Target, a glycosyltransferase from an unclassified Prymnesivirus relative: MKIDKIFIINLEKRTDRKEEMMKELEKHNIQNYEFYNADRPSIQDIIQWNNNYCNHVKTSFRNTQKFLMYQIGCLGCLKSHLGVCKLALERKYKNVLILEDDTQFIHNLDRLAEFTTQINNEYDMLYLCGSHNGVREIVSKNIVKTAKTHTTGSYLITENAMKYLVDNIQSYTKEIDVYYADEIQSRFSCFCTLPHITKQRDGFSDIQQSNVSYKLAQ

Starting design, a 68-residue minibinder: MLDQLEKVKELYKNGEYEEFEIALLELVGAMFDVSNEGEDNPDAPNIFYVFKEIKPIYEEYEKLKAAQ

A model of the two together, with the target as the first chain:
């Protein structure tokens, strides 16, 4: 399946990340892309998330600056991925690649066609990098089925899954990668490449990584 | 960020709602920036206090708008 567009989510003020990502894309001869300015949560979004998420968190934890900062960061990430999907649907794209601005390619993107041919180009999501939280099913040489797969650094998503996301996400009360695992991977044909085609750039730390939980390591 | 909070509170108290909305957006933007920069940001210790102060103000303002 052809990729209609590559979107790179980038905080507008992080020009350093944008420049590094442009170098990465040039290095790998990737030209059909555009940057998406990361969405900022509104005060209404923050209040709504804080009220609803706190129903599952003990009082001492929910009253910390670290937890609030985590929530605000996760809201930004969620709104940005949702915003890209809305934009892709408005533009009538059927298949898009979404990247975060700290992505590095460890294999050439041209190999993706070799991988997707193994599943007859039939998928609703294809992670180029993912953290699996369950038993993986090997589907082919280069494709595994998702298993509560987290992180949103690099993935393909089709019109079918984007429509479901846009139509059914009713509240912003969990991380977008957790929403994908809970609501998309269970309903749609979702895979991950083997090996990963991308990785997160070394030395970057991001609160959007899937291994962070509200029960922070003590 | 604390100076921005005091500006937001003062504008709301004075009924300067258009300026209040702009100042609130700027403050929330600062909260977002602090969240992305992390614990090294010098305003990180203040973010929870700022949130607790603006939450009831915003909720009251929204009720006021809905009553129009």
């Amino acid at each position: 399946m052809k990729i209609d567009k590559i979107f790179i989510i980038n905080l507008e003020k992080r020009t350093d990340r944008k420049e590094e990502m442009m170098k990465e894309l040039e290095k790998h001869n990737i030209q059909n892309y555009e940057f998406y300015n990361a969405d900022r949560p509104s005060i209404q979004d923050i209040i709504q998330w804080n009220n609803n998420y706190c129903n599952h968190v003990k009082t001492s934890f929910r009253n910390t600056q670290k937890f609030l900062m985590y929530q605000i960061g996760c809201l930004g990430c969620l709104k940005s991925h949702l915003g890209v999907c809305k934009l892709a649907l408005e533009r009538k794209y059927k298949n898009v690649l979404i990247l975060e601005d700290d992505t590095q390619f460890i294999h050439n993107l041209d190999r993706l066609a070799e991988f997707t041919t193994q599943i007859n180009n039939e998928y609703d999501m294809l992670y180029l990098c993912g953290s699996h939280n369950g038993v993986r099913e090997i589907v082919s040489k280069n494709i595994v089925k998702t298993a509560k797969t987290h992180t949103t650094g690099s993935y393909l998503i089709t019109e079918n899954a984007m429509k479901y996301l846009v139509d059914n996400i009713q509240s912003y009360t969990k991380e977008i990668d957790v929403y994908y695992a809970d609501e998309i991977q269970s309903r749609f044909s979702c895979f991950c490449t083997l090996p990963h085609i991308t990785k997160q750039r070394d030395g970057f730390s991001d609160i959007q990584q899937s291994n962070v939980s509200y029960k922070l390591a003590q | 960020m604390l100076d921005q909070l005091e500006k937001v509170k003062e504008l709301y108290k004075n009924g300067e709602y258009e300026e209040f909305e702009i100042a609130l957006l700027e403050l929330v933007g600062a909260m977002f920036d602090v969240s992305n920069e992390g614990e090294d940001n010098p305003d990180a210790p203040n973010i929870f206090y700022v949130f607790k102060e603006i939450k009831p103000i915003y909720e009251e303002y929204e009720k006021l708008k809905a009553a129009q």

The site was a largely helical, hydrophobic surface with polar edges. On binder helix 2, Phe32 lay against target Leu11, Arg40, Pro41 and Ile72, while Asp33 formed salt bridges with target Lys13 and Arg40. Binder helix 3 covered target Ile43, Ile46, Ile47, Leu68 and Met69 and hydrogen-bonded to target Asn51. All structures were model-generated, and effects on binding were predicted by scoring them, not measured.

## Round 1

Tyrosine in place of binder Val28 and valine in place of Ser35 gave a design far inferior to the start by the score. Val28 had rested on target Ile43, and Ser35 on target Met69 and Ile72, but the variant could not be placed reliably. Added bulk at either position may have crowded the interface. The start remained the parent sequence, the best design so far.

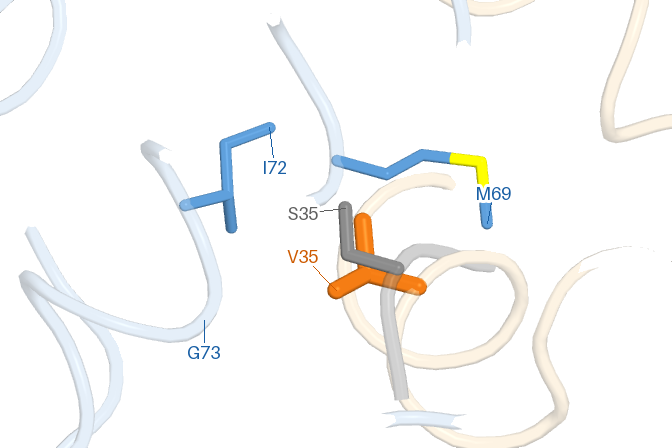
Valine in place of binder Ser35 near target Met69, Ile72 and Gly73, with the old side chain gray, the new one orange and target residues blue. Throughout, dashed lines are the polar contacts of just the one model drawn; the text follows the consensus of the predictions, so the two can differ.

## Round 2

With serine in place of binder Asp33 and glutamate in place of Phe51, the design scored as far inferior. No dependable binding arrangement emerged. Asp33 had paired with target Lys13 and Arg40, and Phe51 had sat among target Ile43, Ile46, Ile47, Asn50 and Leu68. Removing a complementary charge and pushing another into a mostly nonpolar patch were both plausible costs.

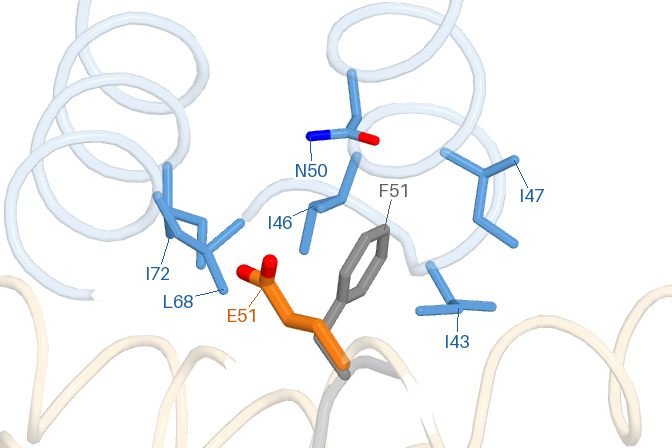
Glutamate in place of binder Phe51, laid onto the parent pose, with target Ile43, Ile46, Ile47 and Leu68.

## Round 3

Aspartate in place of binder Gly29 and alanine in place of Ser35 proved superior by the score. Asp29 kept the backbone hydrogen bond to target Arg40 and added a salt bridge to it. Ala35 still met target Met69 and Ile72, whose nonpolar side chains may have preferred a methyl group to serine's hydroxyl. Binder Phe48 also gained contact with target Thr64. Either mutation could have helped, and both entered the parent sequence.

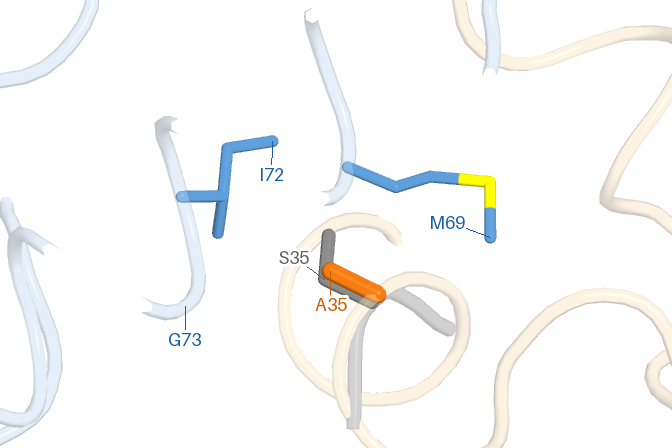
Alanine in place of binder Ser35, beside target Met69, Ile72 and Gly73.

## Round 4

Serine in place of binder Asp33, now with lysine in place of Glu59, was inferior to the new parent sequence by the score. Ser33 lost the salt bridges to target Lys13 and Arg40, and binder Asp29 lost its backbone hydrogen bond to that arginine. Position 59 only grazed the target before and after, so the missing charge at 33 seemed the likelier cause.

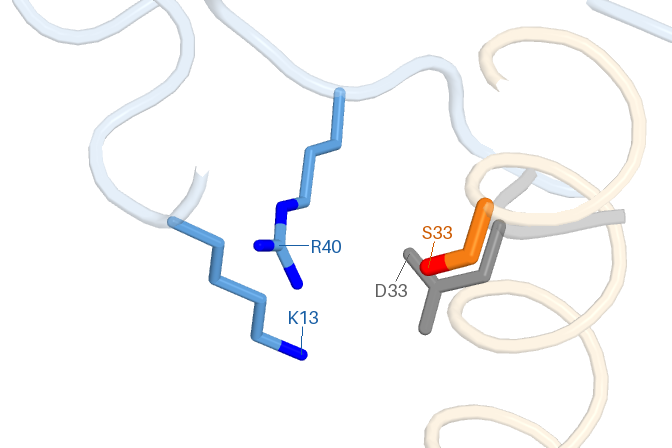
Serine in place of binder Asp33, beside target Lys13 and Arg40.

## Round 5

The score rated isoleucine in place of binder Val34, with leucine in place of Pro45, inferior. Old and new residues alike only brushed the target, position 34 at Met69 and position 45 at Gln65. The contacts did not explain the decline.

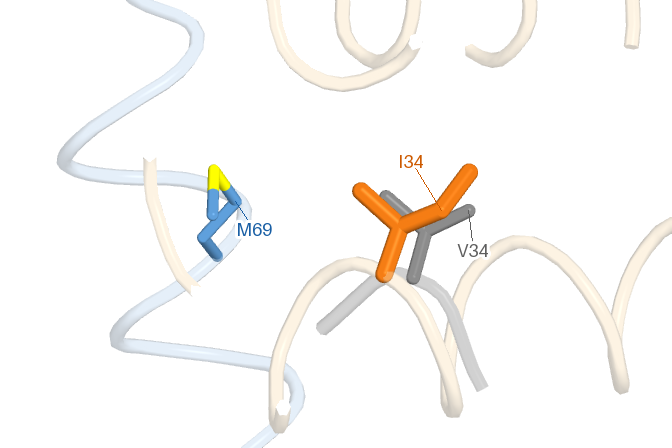
Isoleucine in place of binder Val34, near target Met69.

## Round 6

Phenylalanine in place of binder Lys55 and glutamate in place of Tyr58 left the design far inferior by the score. Its placement on the target became uncertain. Lys55 had lain along target Ile47 and hydrogen-bonded to Asn51, while Tyr58 had covered target Ile43, Gln44 and Ile47. Phenylalanine could not supply that bond, and glutamate was probably a poor cover for the isoleucines.

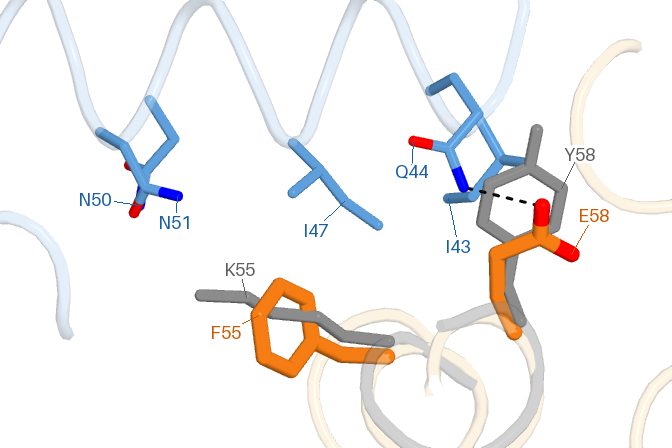
Phenylalanine in place of binder Lys55 and glutamate in place of Tyr58, with target Ile43, Gln44, Ile47 and Asn51.

## Round 7

Tyrosine in place of binder Ala44, paired with valine in place of Glu59, scored as far inferior. Tyr44 stayed against target Met69 and added a backbone hydrogen bond to Gln65, while Val59 gave up faint contacts with target Ile47 and Asn51. These modest changes left so large a drop unexplained.

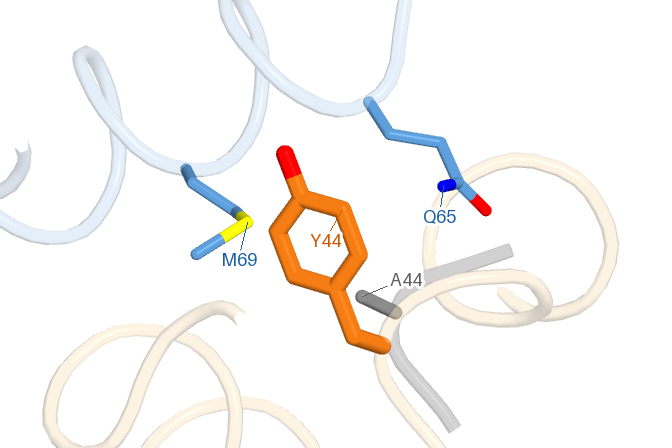
Tyrosine in place of binder Ala44, beside target Gln65 and Met69.

## Round 8

This round put methionine in place of binder Glu39 and asparagine in place of Tyr58, and the result was inferior by the score. Loop position 39, previously marginal, settled against target Gln65 and Met69. Asn58 still reached target Ile43 and Ile47, and both it and binder Glu62 hydrogen-bonded to target Gln44. The new contacts perhaps failed to compensate for the broad aromatic surface lost.

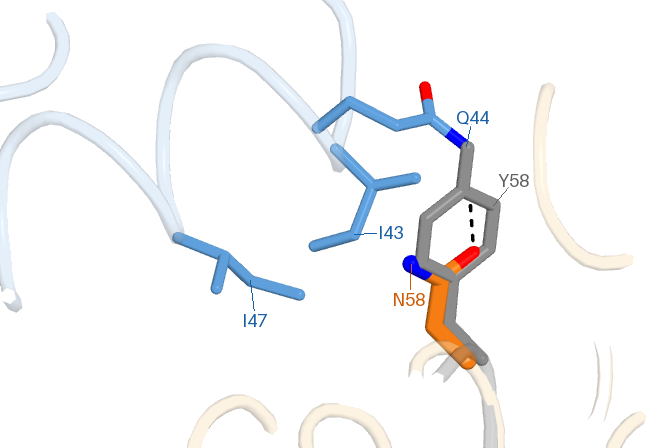
Asparagine in place of binder Tyr58, with target Ile43, Gln44 and Ile47.

## Round 9

Serine in place of binder Pro45 and glutamine in place of Lys55 were together far inferior by the score. Position 45 still only skimmed target Gln65. Gln55 kept contact with target Ile47 but lost the hydrogen bond to Asn51. Lysine's reach and charged tip may have mattered, although losing proline's rigidity could also have contributed.

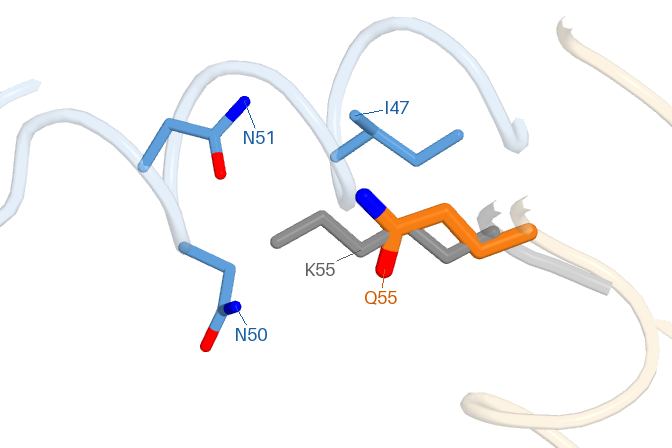
Glutamine in place of binder Lys55, near target Ile47, Asn50 and Asn51.

## Round 10

A variant with aspartate in place of binder Glu37 and leucine in place of Lys55 scored as far inferior. Asp37 turned a faint contact with target Lys13 into a salt bridge, and binder Phe32 reached target Gly76. However, Leu55 met target Ile47 without bonding to Asn51, and binder Phe48 left target Leu68. As in round 9, nonpolar contact alone seemed insufficient at position 55.

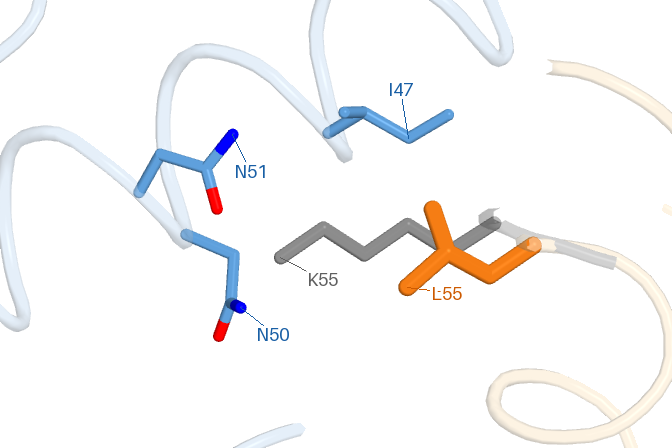
Leucine in place of binder Lys55, near target Ile47, Asn50 and Asn51.

## Round 11

A variant with threonine in place of binder Val28 and leucine in place of Phe48 was superior by the score. Thr28, valine-sized but more polar, kept target Ile43 and added Ser42. Leu48 retained target Asn63 and Thr64 but released Gln65 and Leu68. Elsewhere, binder Leu24 reached target Ile43, binder Lys55 gained a hydrogen bond to target Asn50, and binder Ile47 left target Gln65. The helices may have seated better, though neither mutation could be credited alone. Both joined the parent sequence.

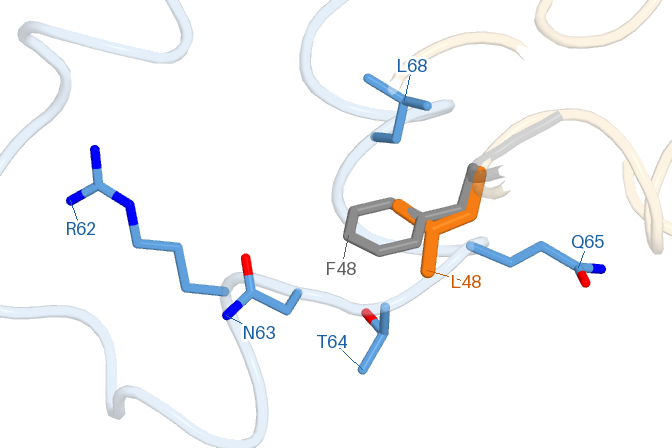
Leucine in place of binder Phe48, with target Asn63, Thr64, Gln65 and Leu68.

## Round 12

Phenylalanine in place of binder Leu24 and glutamate in place of Asp33 scored as far inferior to the updated parent sequence. Phe24 still met target Ile43, and Glu33 kept the salt bridges to target Lys13 and Arg40 while leaning on Lys13. Yet binder Thr28 lost target Ser42, and binder Lys55 lost its bond to target Asn50. The larger side chains may have disturbed the fit.

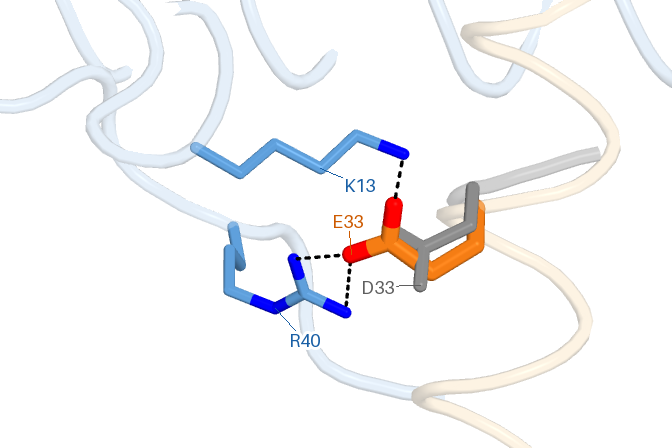
Glutamate in place of binder Asp33, beside target Lys13 and Arg40.

## Round 13

With glutamine in place of binder Phe32 and arginine in place of Glu39, the design was inferior by the score. Gln32 hydrogen-bonded to target Arg40 and the Pro41 backbone but no longer reached Leu11, and binder Thr28 lost target Ser42. Position 39 stayed peripheral. The partly hydrophobic pocket probably suited a ring better than an amide.

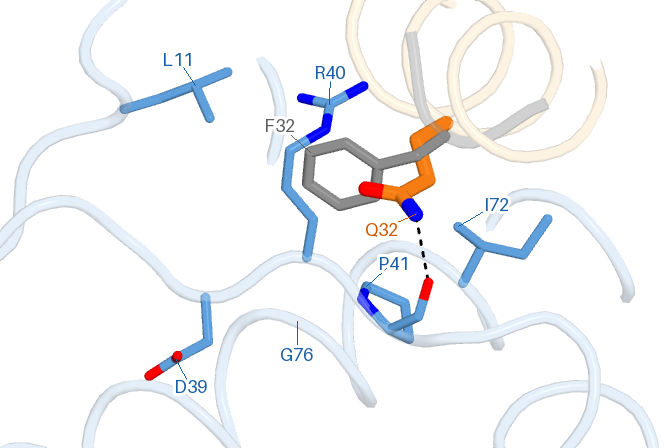
Glutamine in place of binder Phe32, among target Leu11, Arg40, Pro41 and Ile72.

## Round 14

Proline in place of binder Ala35 and alanine in place of Ile47 made the design far inferior by the score. Pro35 lost target Met69 and Ile72, and Ala47 only grazed the target where isoleucine had covered Leu68 and Met69. The binder shifted, gaining hydrogen bonds to target Gln65 and Asn51 but shedding contacts with Leu11 and Ser42. Helix distortion by proline and lost hydrophobic bulk were both plausible causes.

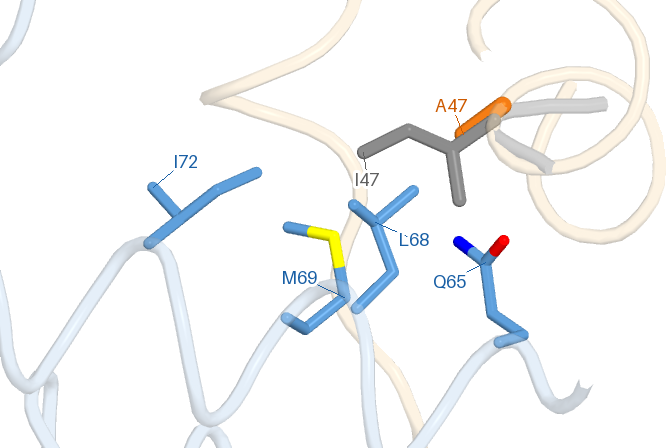
Alanine in place of binder Ile47, near target Gln65, Leu68, Met69 and Ile72.

## Round 15

Aspartate in place of binder Glu37, with lysine in place of Gly38, was about level with the parent sequence by the score. Glu37 had by now formed a salt bridge with target Lys13, which Asp37 lost, while loop position 38 still only brushed target Met69. That bridge appeared dispensable. Neither mutation was kept.

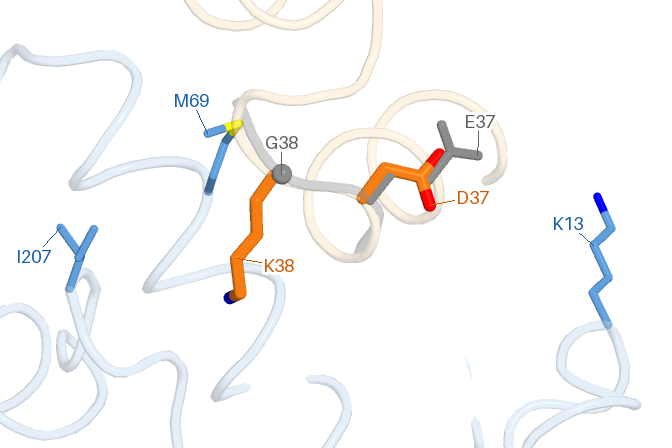
Aspartate in place of binder Glu37 and lysine in place of Gly38, with target Lys13, Met69 and Ile207.

## Round 16

Tyrosine in place of binder Glu39 and glutamate in place of Pro45 left the score essentially unchanged. From previously marginal positions, Tyr39 rested on target Met69 and Glu45 made a backbone hydrogen bond to target Gln65, which binder Ile47 also regained. Extra contacts at this rim apparently added little, and the parent sequence stood.

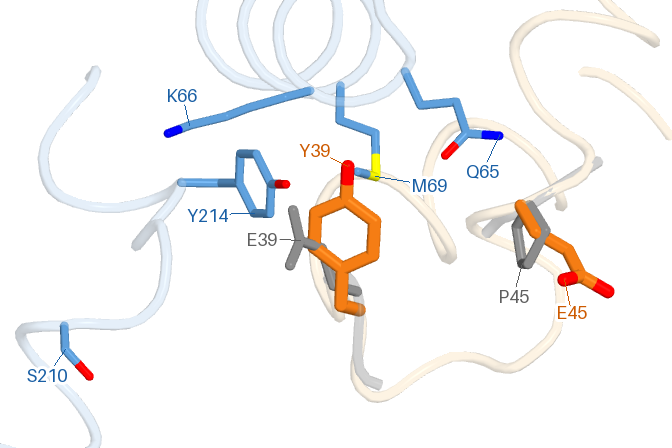
Tyrosine in place of binder Glu39 and glutamate in place of Pro45, near target Gln65, Lys66 and Met69.

## The resulting design

The best design overall came from round 11 and carried Thr28, Asp29, Ala35 and Leu48. It was superior to the start by the score, with a confidently predicted interface.

Final sequence: MLDQLEKVKELYKNGEYEEFEIALLELTDAMFDVANEGEDNPDAPNILYVFKEIKPIYEEYEKLKAAQ

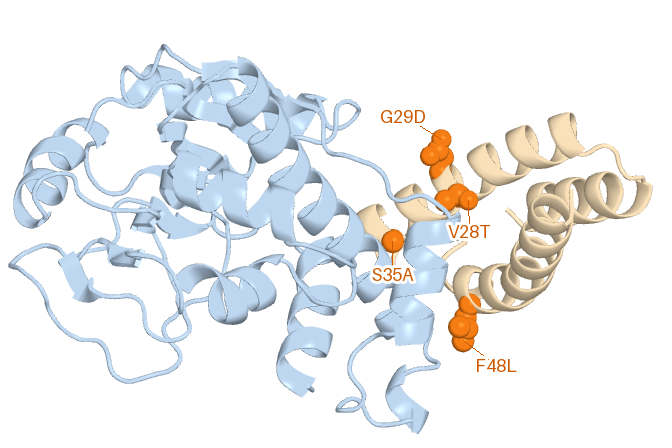
The whole final complex, with the target pale blue, the binder pale orange and side chains that differ from the start as orange spheres.

On binder helix 2, the predictions favored aspartates at 29 and 33 facing the target's basic Lys13 and Arg40 patch, phenylalanine at 32 between target Leu11 and Ile72, and compact residues at 28 and 35. On helix 3, they favored Ile47, Leu48, Phe51 and Tyr58 as largely nonpolar cover for the surface around target Ile43, Ile47, Leu68 and Met69, with binder Lys55 reaching target Asn50 and Asn51.

Designs fared worse with added bulk at binder positions 24, 28, 35 or 44, proline within helix 2, polar replacements for the aromatics at 32, 51 and 58, or any tested substitute for Asp33 or Lys55. Because mutations came in pairs, these preferences remained inferences. Overall, predicted binding favored a close hydrophobic fit bordered by matched charges and hydrogen bonds, and showed no clear gain from extra loop contacts.